Tuning a nanobody against Xanthomonas XC_4246

A tyrosine projecting from a helix stands out in this otherwise strand-rich site on the UPF0225 protein XC_4246 of Xanthomonas campestris pv. campestris. All structures and binding outcomes here were predicted by computer, not measured.

The target sequence: MSPSTPTDPCPCGRAAGYAQCCGQYHAGAAAPDAETLMRARYSAYVRRNVDYLLASWHPSTRPAELALDEGGRTTWLGLNVQRAIATGADTAEVVFLARYRIGGGSAVRMTEHSRFVREDGHWYYLDAR

The starting nanobody: EVKLVESGGGLVQPGGSLRLSCAASGRTSGIYLMGWYRQTPGKQRDLVAGIIVDGLAYYGDSVKGRFTISRDNTKNTVYLQMNSLKPEDTAVYYCAARASDSDDVPATTYWGQGTQVTVSS

Folding the sequences together gives this model.
Amino acid sequence: MSPSTPTDPCPCGRAAGYAQCCGQYHAGAAAPDAETLMRARYSAYVRRNVDYLLASWHPSTRPAELALDEGGRTTWLGLNVQRAIATGADTAEVVFLARYRIGGGSAVRMTEHSRFVREDGHWYYLDAR
Amino acid sequence: EVKLVESGGGLVQPGGSLRLSCAASGRTSGIYLMGWYRQTPGKQRDLVAGIIVDGLAYYGDSVKGRFTISRDNTKNTVYLQMNSLKPEDTAVYYCAARASDSDDVPATTYWGQGTQVTVSS
Repeated sequence: MSPSTPTDPCPCGRAAGYAQCCGQYHAGAAAPDAETLMRARYSAYVRRNVDYLLASWHPSTRPAELALDEGGRTTWLGLNVQRAIATGADTAEVVFLARYRIGGGSAVRMTEHSRFVREDGHWYYLDAR
Repeated sequence: EVKLVESGGGLVQPGGSLRLSCAASGRTSGIYLMGWYRQTPGKQRDLVAGIIVDGLAYYGDSVKGRFTISRDNTKNTVYLQMNSLKPEDTAVYYCAARASDSDDVPATTYWGQGTQVTVSS
């Protein structure tokens, strides 16, 4: 397939359209590893996909409810996955940097170190270190 | 470094309301998540509520529908409105914030000193 700019680029930053990237996981496909799950969760925050966020959250740490507050003036500017580390056969950690802006202000950077577990063939977000 | 100062705890009768506040100071520009946890003796801290910079709020099971978290970005302050309080809500409530000290260092959790909420039976 010839390289081209997707008409609906995936928020996670991989060079693919949303439907062929994180969209497949939002539609029900199992993420193959923790990095892919983390990218799919980032895309879900960008697209405000509450159902995916809850479904991909490990039950032991999952909140009972996510409420979409009145839409803030936050614009998500991008994601850079810095490290993805297997910590066991069914455990992994991902260090990533996300950028965002509130209103017309300057870009702000956040770095997170997130833990993930695999149960019954499915990866779940556990918590941030 | 981020510093968190809680206020608003106290003694209240069942069915009453309280409003907790947590003001952040220091390097507040990097705070993207603030929230509340609570702890009873002998137990681990439980999530009460959290709110991210984008305004998405999330709640623990035991407070769903009764508590509301909100954020005032101009004052770097988060609020927890607690309605329909029950004796089971009695706990020390801790404010928490996730922030990075620099762009290349993963965020850590900063904690307040805790404020006691007691719902008399």

Numbering runs sequentially along each chain, not by an antibody scheme. Mutated residues always belong to the binder, and the partners they touch to the target.

In the starting model, the first lead, the binder's CDR2 paired backbone to backbone with the target stretch from Ala64 to Asp69 and rested against that helical tyrosine, Tyr45. CDR3 lay along target Arg109 to His113, while Tyr32 of CDR1 reached target Tyr100, Met110 and Glu112.

The first variant put leucine in place of Val53, histidine in place of Tyr58, glutamate in place of Ser100 and isoleucine in place of Asp103. Val53 had touched Thr74, Tyr100 and Ile102, and Tyr58 had covered Pro63 and Leu66. Ser100 had grazed Met110 and Thr111, and Asp103 had salt-bridged Arg109. So edited, the binder was predicted to bind about as strongly as before. It adopted a different pose, with His58 at target Arg14 and Asp33 and Glu100 bridging target Arg99 and Arg109, so it said little about the original interface. The lead stayed.

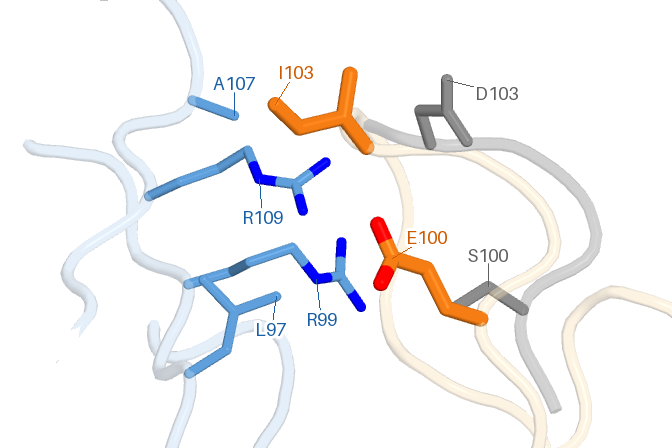
Isoleucine in place of Asp103 and glutamate in place of Ser100, with the old binder overlaid on the new pose: old side chains gray, new ones orange, and target Leu97, Arg99 and Arg109 blue. Here and below, any dashes link polar atoms that lie close in one sampled model; the description keeps to bonds found in a majority of the models.

Next came phenylalanine in place of Ile52, which had leaned on Tyr45. With this mutation, the binder was expected to bind far worse. No reliable pose emerged, so contacts cannot explain the loss.

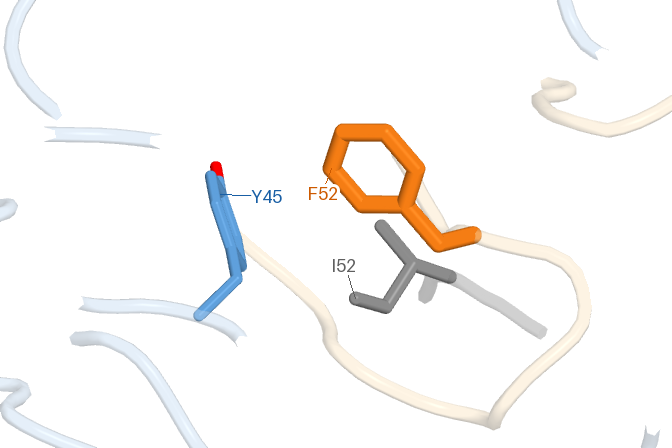
Phenylalanine in place of Ile52, beside target Tyr45.

Arginine in place of Tyr59 changed a residue that lay against Glu65 and paired with the backbone of Ala64 and Glu65. For this binder, the mutation hindered predicted binding. Arginine kept those contacts and added salt bridges to Glu65 and Asp69, but binder Gly55 lost its backbone bond to Asp69, and binder Asp103 its bridge to Arg109. The new charge pairs apparently did not repay those losses.

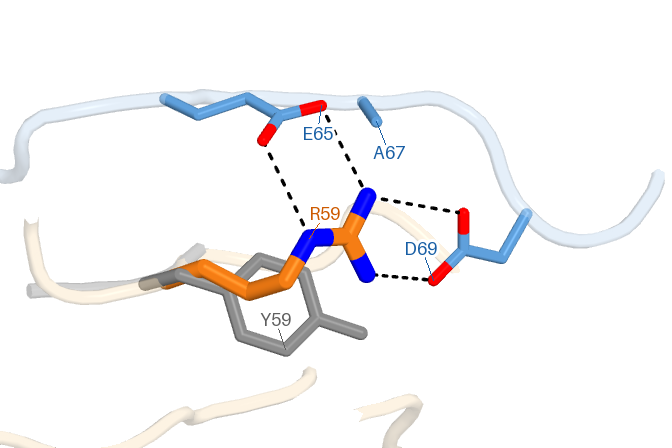
Arginine in place of Tyr59, with target Glu65, Ala67 and Asp69.

Leucine in place of Val53 was then tried alone, where valine had met target Tyr100 and Ile102. It made modelled binding weaker. Leucine reached further, to Trp76, yet CDR2 lost hydrogen bonds to Thr74 and Asp69 and a salt bridge to Arg48. The longer side chain probably nudged the loop out of position.

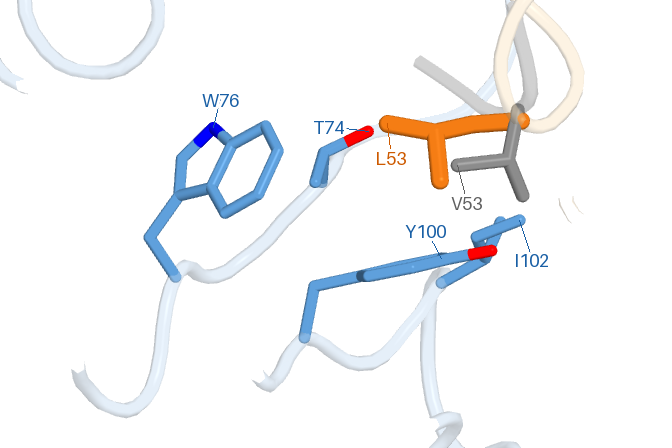
Leucine in place of Val53, among target Thr74, Trp76, Tyr100 and Ile102.

In CDR3, glutamine went in place of Ser100, which had only brushed Met110 and Thr111. For predicted binding, this was very harmful. The complex could not be modelled with confidence; there may be little room here in the original pose.

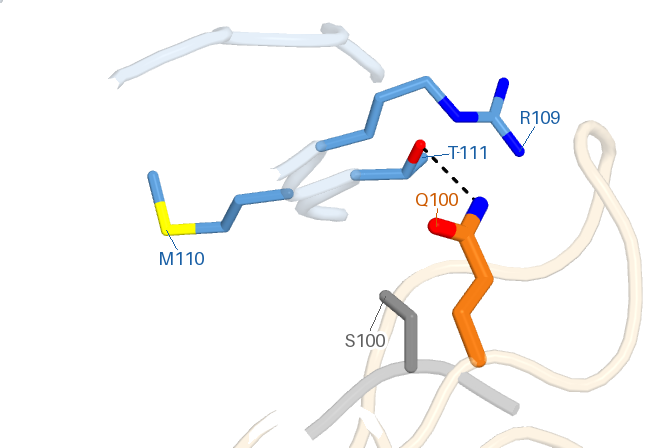
Glutamine in place of Ser100, near target Arg109, Met110 and Thr111.

Glutamate in place of Asp103 lengthened a residue that had salt-bridged Arg109 and bonded through its backbone to Thr111. In this mutant, computed binding was roughly preserved, and the lead was unchanged. Glutamate hardly reached Arg109, but the backbone of binder Ser102 picked that arginine up, perhaps compensating.

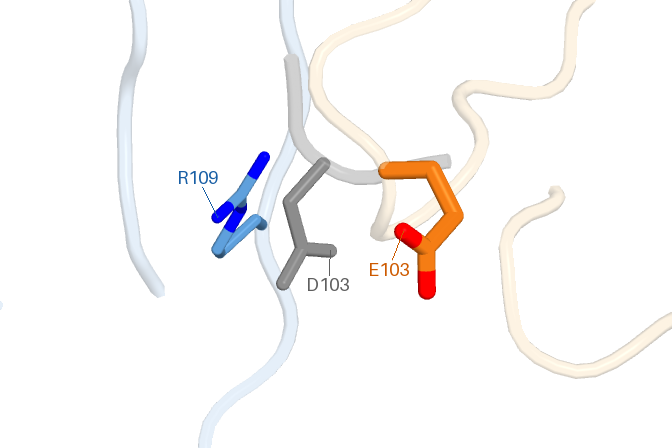
Glutamate in place of Asp103, beside target Arg109.

Another variant combined histidine in place of Gly55, asparagine in place of Leu56, tryptophan in place of Tyr58 and glutamine in place of Asp104. The first three had lined the target from Pro63 to Asp69, with Leu56 also on Tyr45; Asp104 had no lasting partner. Thus altered, the binder was predicted to bind far less strongly, and it found no convincing pose. Making position 56 polar could have hurt, though no single mutation can be blamed.

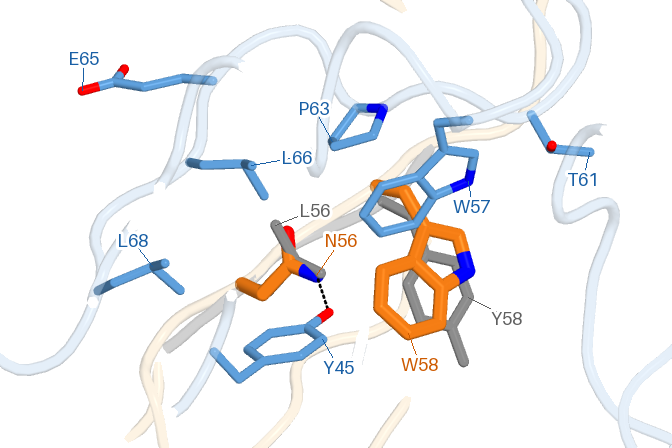
Asparagine in place of Leu56 and tryptophan in place of Tyr58, the old binder overlaid on the new pose, with target Tyr45, Pro63, Leu66 and Leu68.

Valine in place of Gly55 added a side chain where the only contact had been a backbone bond to Asp69. With this change, the binder was expected to bind better, and it became the current lead. Valine kept the bond and settled against Thr74, while binder Val53 traded Ile102 for Trp76. The added nonpolar contact seemingly outweighed the loss of the salt bridge from binder Asp54 to Arg48.

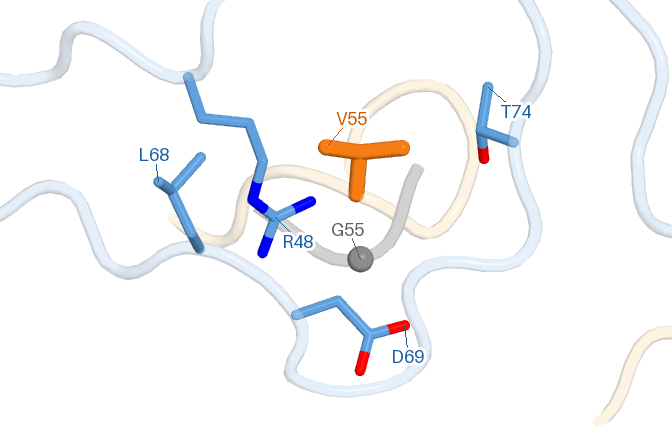
Valine in place of Gly55, with target Arg48, Leu68, Asp69 and Thr74.

On that lead, tryptophan went in place of Tyr58, whose ring had covered Pro63 and Leu66. The mutation hindered modelled binding. Tryptophan held Pro63 alone, and binder Val53 came off Trp76, suggesting that the larger ring fitted this patch less well.

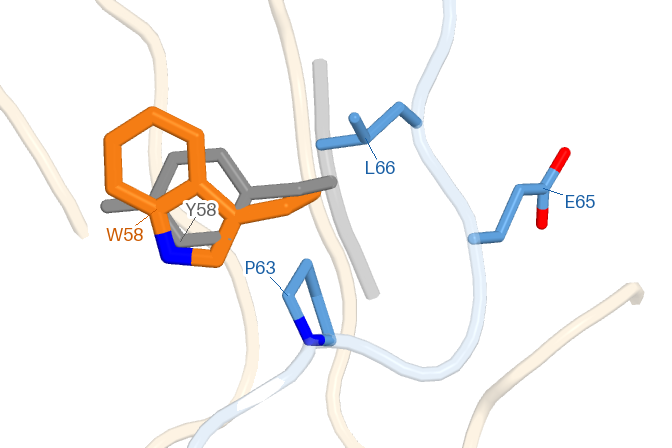
Tryptophan in place of Tyr58, with target Pro63, Glu65 and Leu66.

Tryptophan in place of Val53 enlarged a residue now nestled against target Trp76 and Tyr100. It made predicted binding far weaker, leaving no trustworthy pose. Taken with the lone leucine mutation, this suggested tight space at position 53.

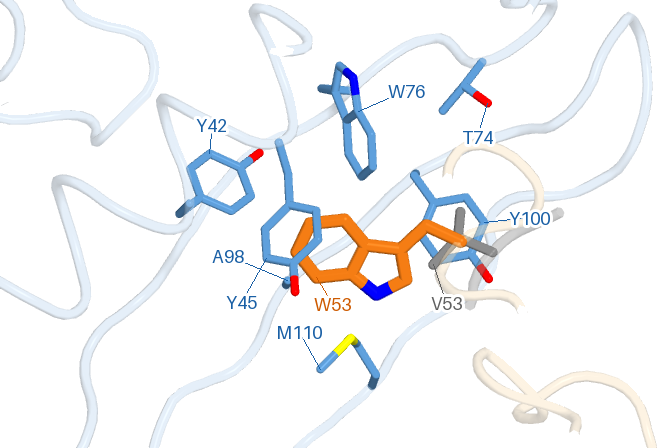
Tryptophan in place of Val53, among target Tyr45, Trp76, Tyr100 and Met110.

Phenylalanine in place of Ile52 then returned, now alongside Val55, with the isoleucine only skimming Tyr45 and Met110. For computed binding it was beneficial, and this variant became the current lead. The ring lay against Tyr45, Trp76 and Met110, natural company for an aromatic group. Only Val55 distinguished this from the earlier, damaging attempt, so the valine probably seated the loop in a way that accommodated the ring.

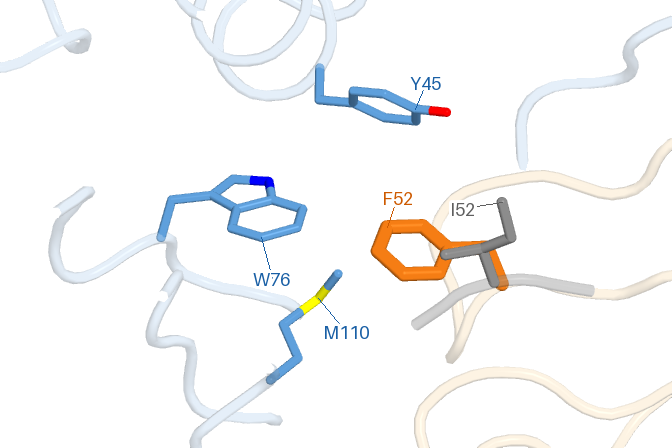
Phenylalanine in place of Ile52, with target Tyr45, Trp76 and Met110.

The next variant carried aspartate in place of Phe52, serine in place of Asp54, phenylalanine in place of Tyr59 and histidine in place of Ser100. Phe52 had occupied the aromatic patch, Asp54 had made only glancing contacts, Tyr59 had held Ala64 and Glu65, and Ser100 had touched Arg109 and Thr111. Predicted binding was greatly diminished. Phe59 kept the backbone pairing and His100 still met Arg109, but Asp52 scarcely reached Tyr45. A charge facing a nonpolar patch is a plausible cause, though it was not tested alone.

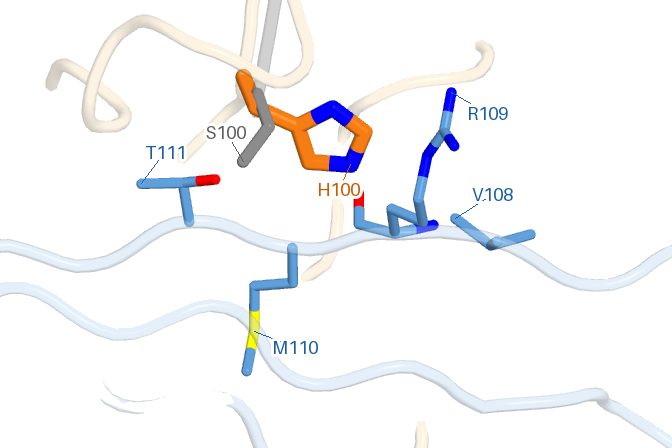
Histidine in place of Ser100, along target Val108 to Thr111.

Then came phenylalanine in place of Val53, methionine in place of Val55, isoleucine in place of Tyr59 and threonine in place of Ala107. The valines had rested on target Tyr100 and Thr74 respectively, while Tyr59 and Ala107 had paired with the target backbone. With these mutations, the binder was predicted to bind far less strongly. Its placement was uncertain. Crowding at position 53 would fit earlier results, but the other changes may have contributed.

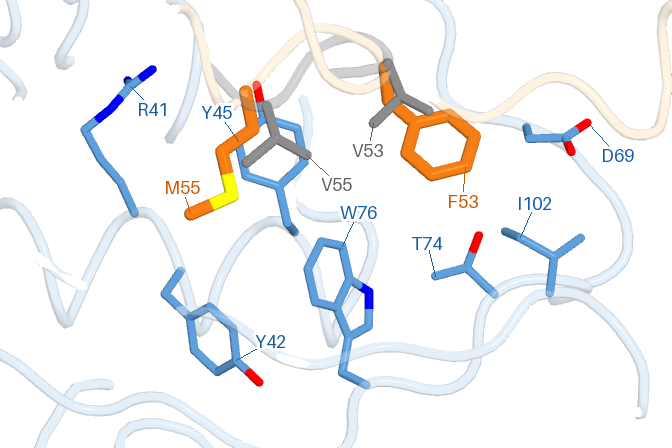
Methionine in place of Val55 and phenylalanine in place of Val53, the old binder overlaid on the new pose, with target Tyr45, Thr74, Trp76 and Ile102.

A further variant had glycine in place of Asp54, threonine in place of Ala57, lysine in place of Arg98 and glutamate in place of Val105. Asp54 and Val105 had been marginal contacts, Ala57 had paired with Ala67, and Arg98 had held Glu112 and the backbone of Arg129. Once these were made, the binder was expected to bind better, and all four entered the current lead. Thr57 and Lys98 preserved the old interactions, while the backbones of Gly54 and Glu105 bonded to Thr74 and Thr111 respectively. Binder Phe52 gained target Tyr100, and binder Val55 gained Tyr45. Glycine's flexibility may have let the loop sit closer, but the credit belongs to the set.

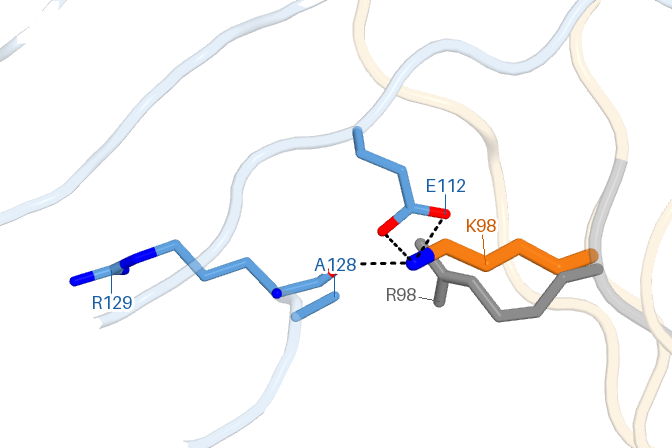
Lysine in place of Arg98, with target Glu112, Ala128 and Arg129.

Valine in place of Phe52 removed a ring that touched Tyr45, Trp76, Tyr100 and Met110. For this binder, the mutation was about neutral in the prediction, and the lead kept phenylalanine. Valine merely grazed target Tyr100 and Met110, so the contacts do not explain the tie. Perhaps binder Val55 now covered enough of the patch.

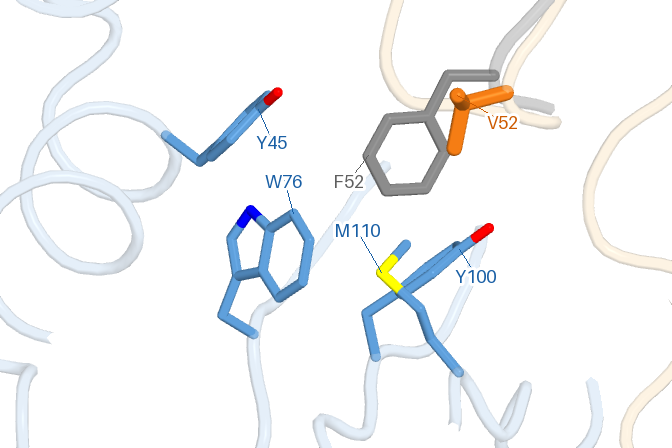
Valine in place of Phe52, among target Tyr45, Trp76, Tyr100 and Met110.

Leucine in place of Val55 came with arginine in place of Lys98, aspartate in place of Ser102 and serine in place of Ala107. Val55 had pressed against Tyr45, Trp76 and Tyr100, Lys98 had bridged Glu112, Ser102 had hardly touched the target, and Ala107 had paired with Thr111. Together they made modelled binding weaker. Arg98 kept the bridge and Ser107 added a hydrogen bond, but Leu55 traded Tyr45 for Thr74, and binder Phe52 lost Tyr45 and Trp76. Leucine may have displaced the ring, although its effect was not isolated.

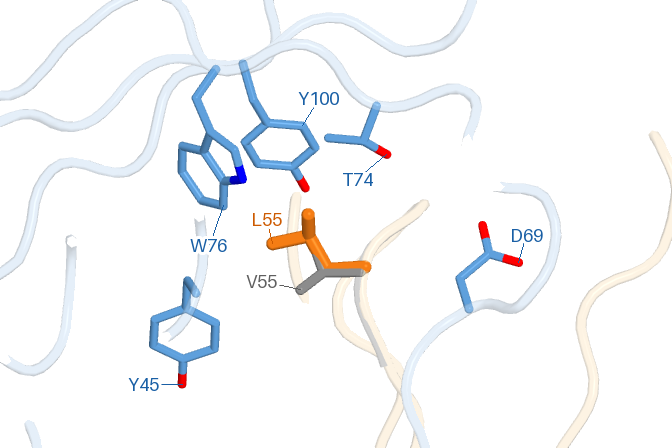
Leucine in place of Val55, with target Tyr45, Thr74, Trp76 and Tyr100.

The best design therefore carried Phe52, Gly54, Val55, Thr57, Lys98 and Glu105. It was predicted to bind far better than the start, with a confidently modelled interface.

Its sequence: EVKLVESGGGLVQPGGSLRLSCAASGRTSGIYLMGWYRQTPGKQRDLVAGIFVGVLTYYGDSVKGRFTISRDNTKNTVYLQMNSLKPEDTAVYYCAAKASDSDDEPATTYWGQGTQVTVSS

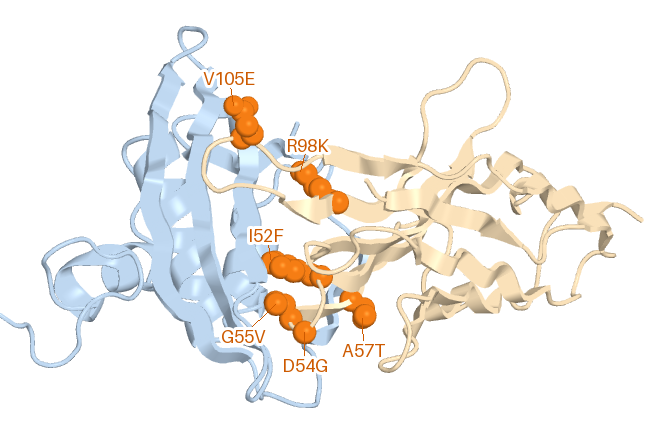
The whole final complex, with the target pale blue, the binder pale orange and side chains that differ from the start as orange spheres.

The predictions favored a binder that paired backbones with the target on two sides: positions 55, 57 and 59 along target Ala64 to Asp69, and position 107 at target Thr111. The patch of target Tyr45, Trp76, Tyr100 and Met110 suited well-fitted nonpolar groups: valine at 55, supported by Leu56, and phenylalanine at 52 once that valine was present, though valine at 52 ultimately did about as well. Binder Tyr58 covered target Pro63 and Leu66, while Tyr32 and a positive side chain at 98 held target Glu112. An acid at 103 faced target Arg99 and Arg109, and glycine at 54 belonged to a favorable set.

The predictions argued against enlarging binder Val53, Tyr58 or Ser100 in this pose, against arginine at 59 and, less certainly, against polar residues at 52 or 56. Extra side-chain contacts did not improve predicted binding when they came at the cost of the CDR2 backbone pairing.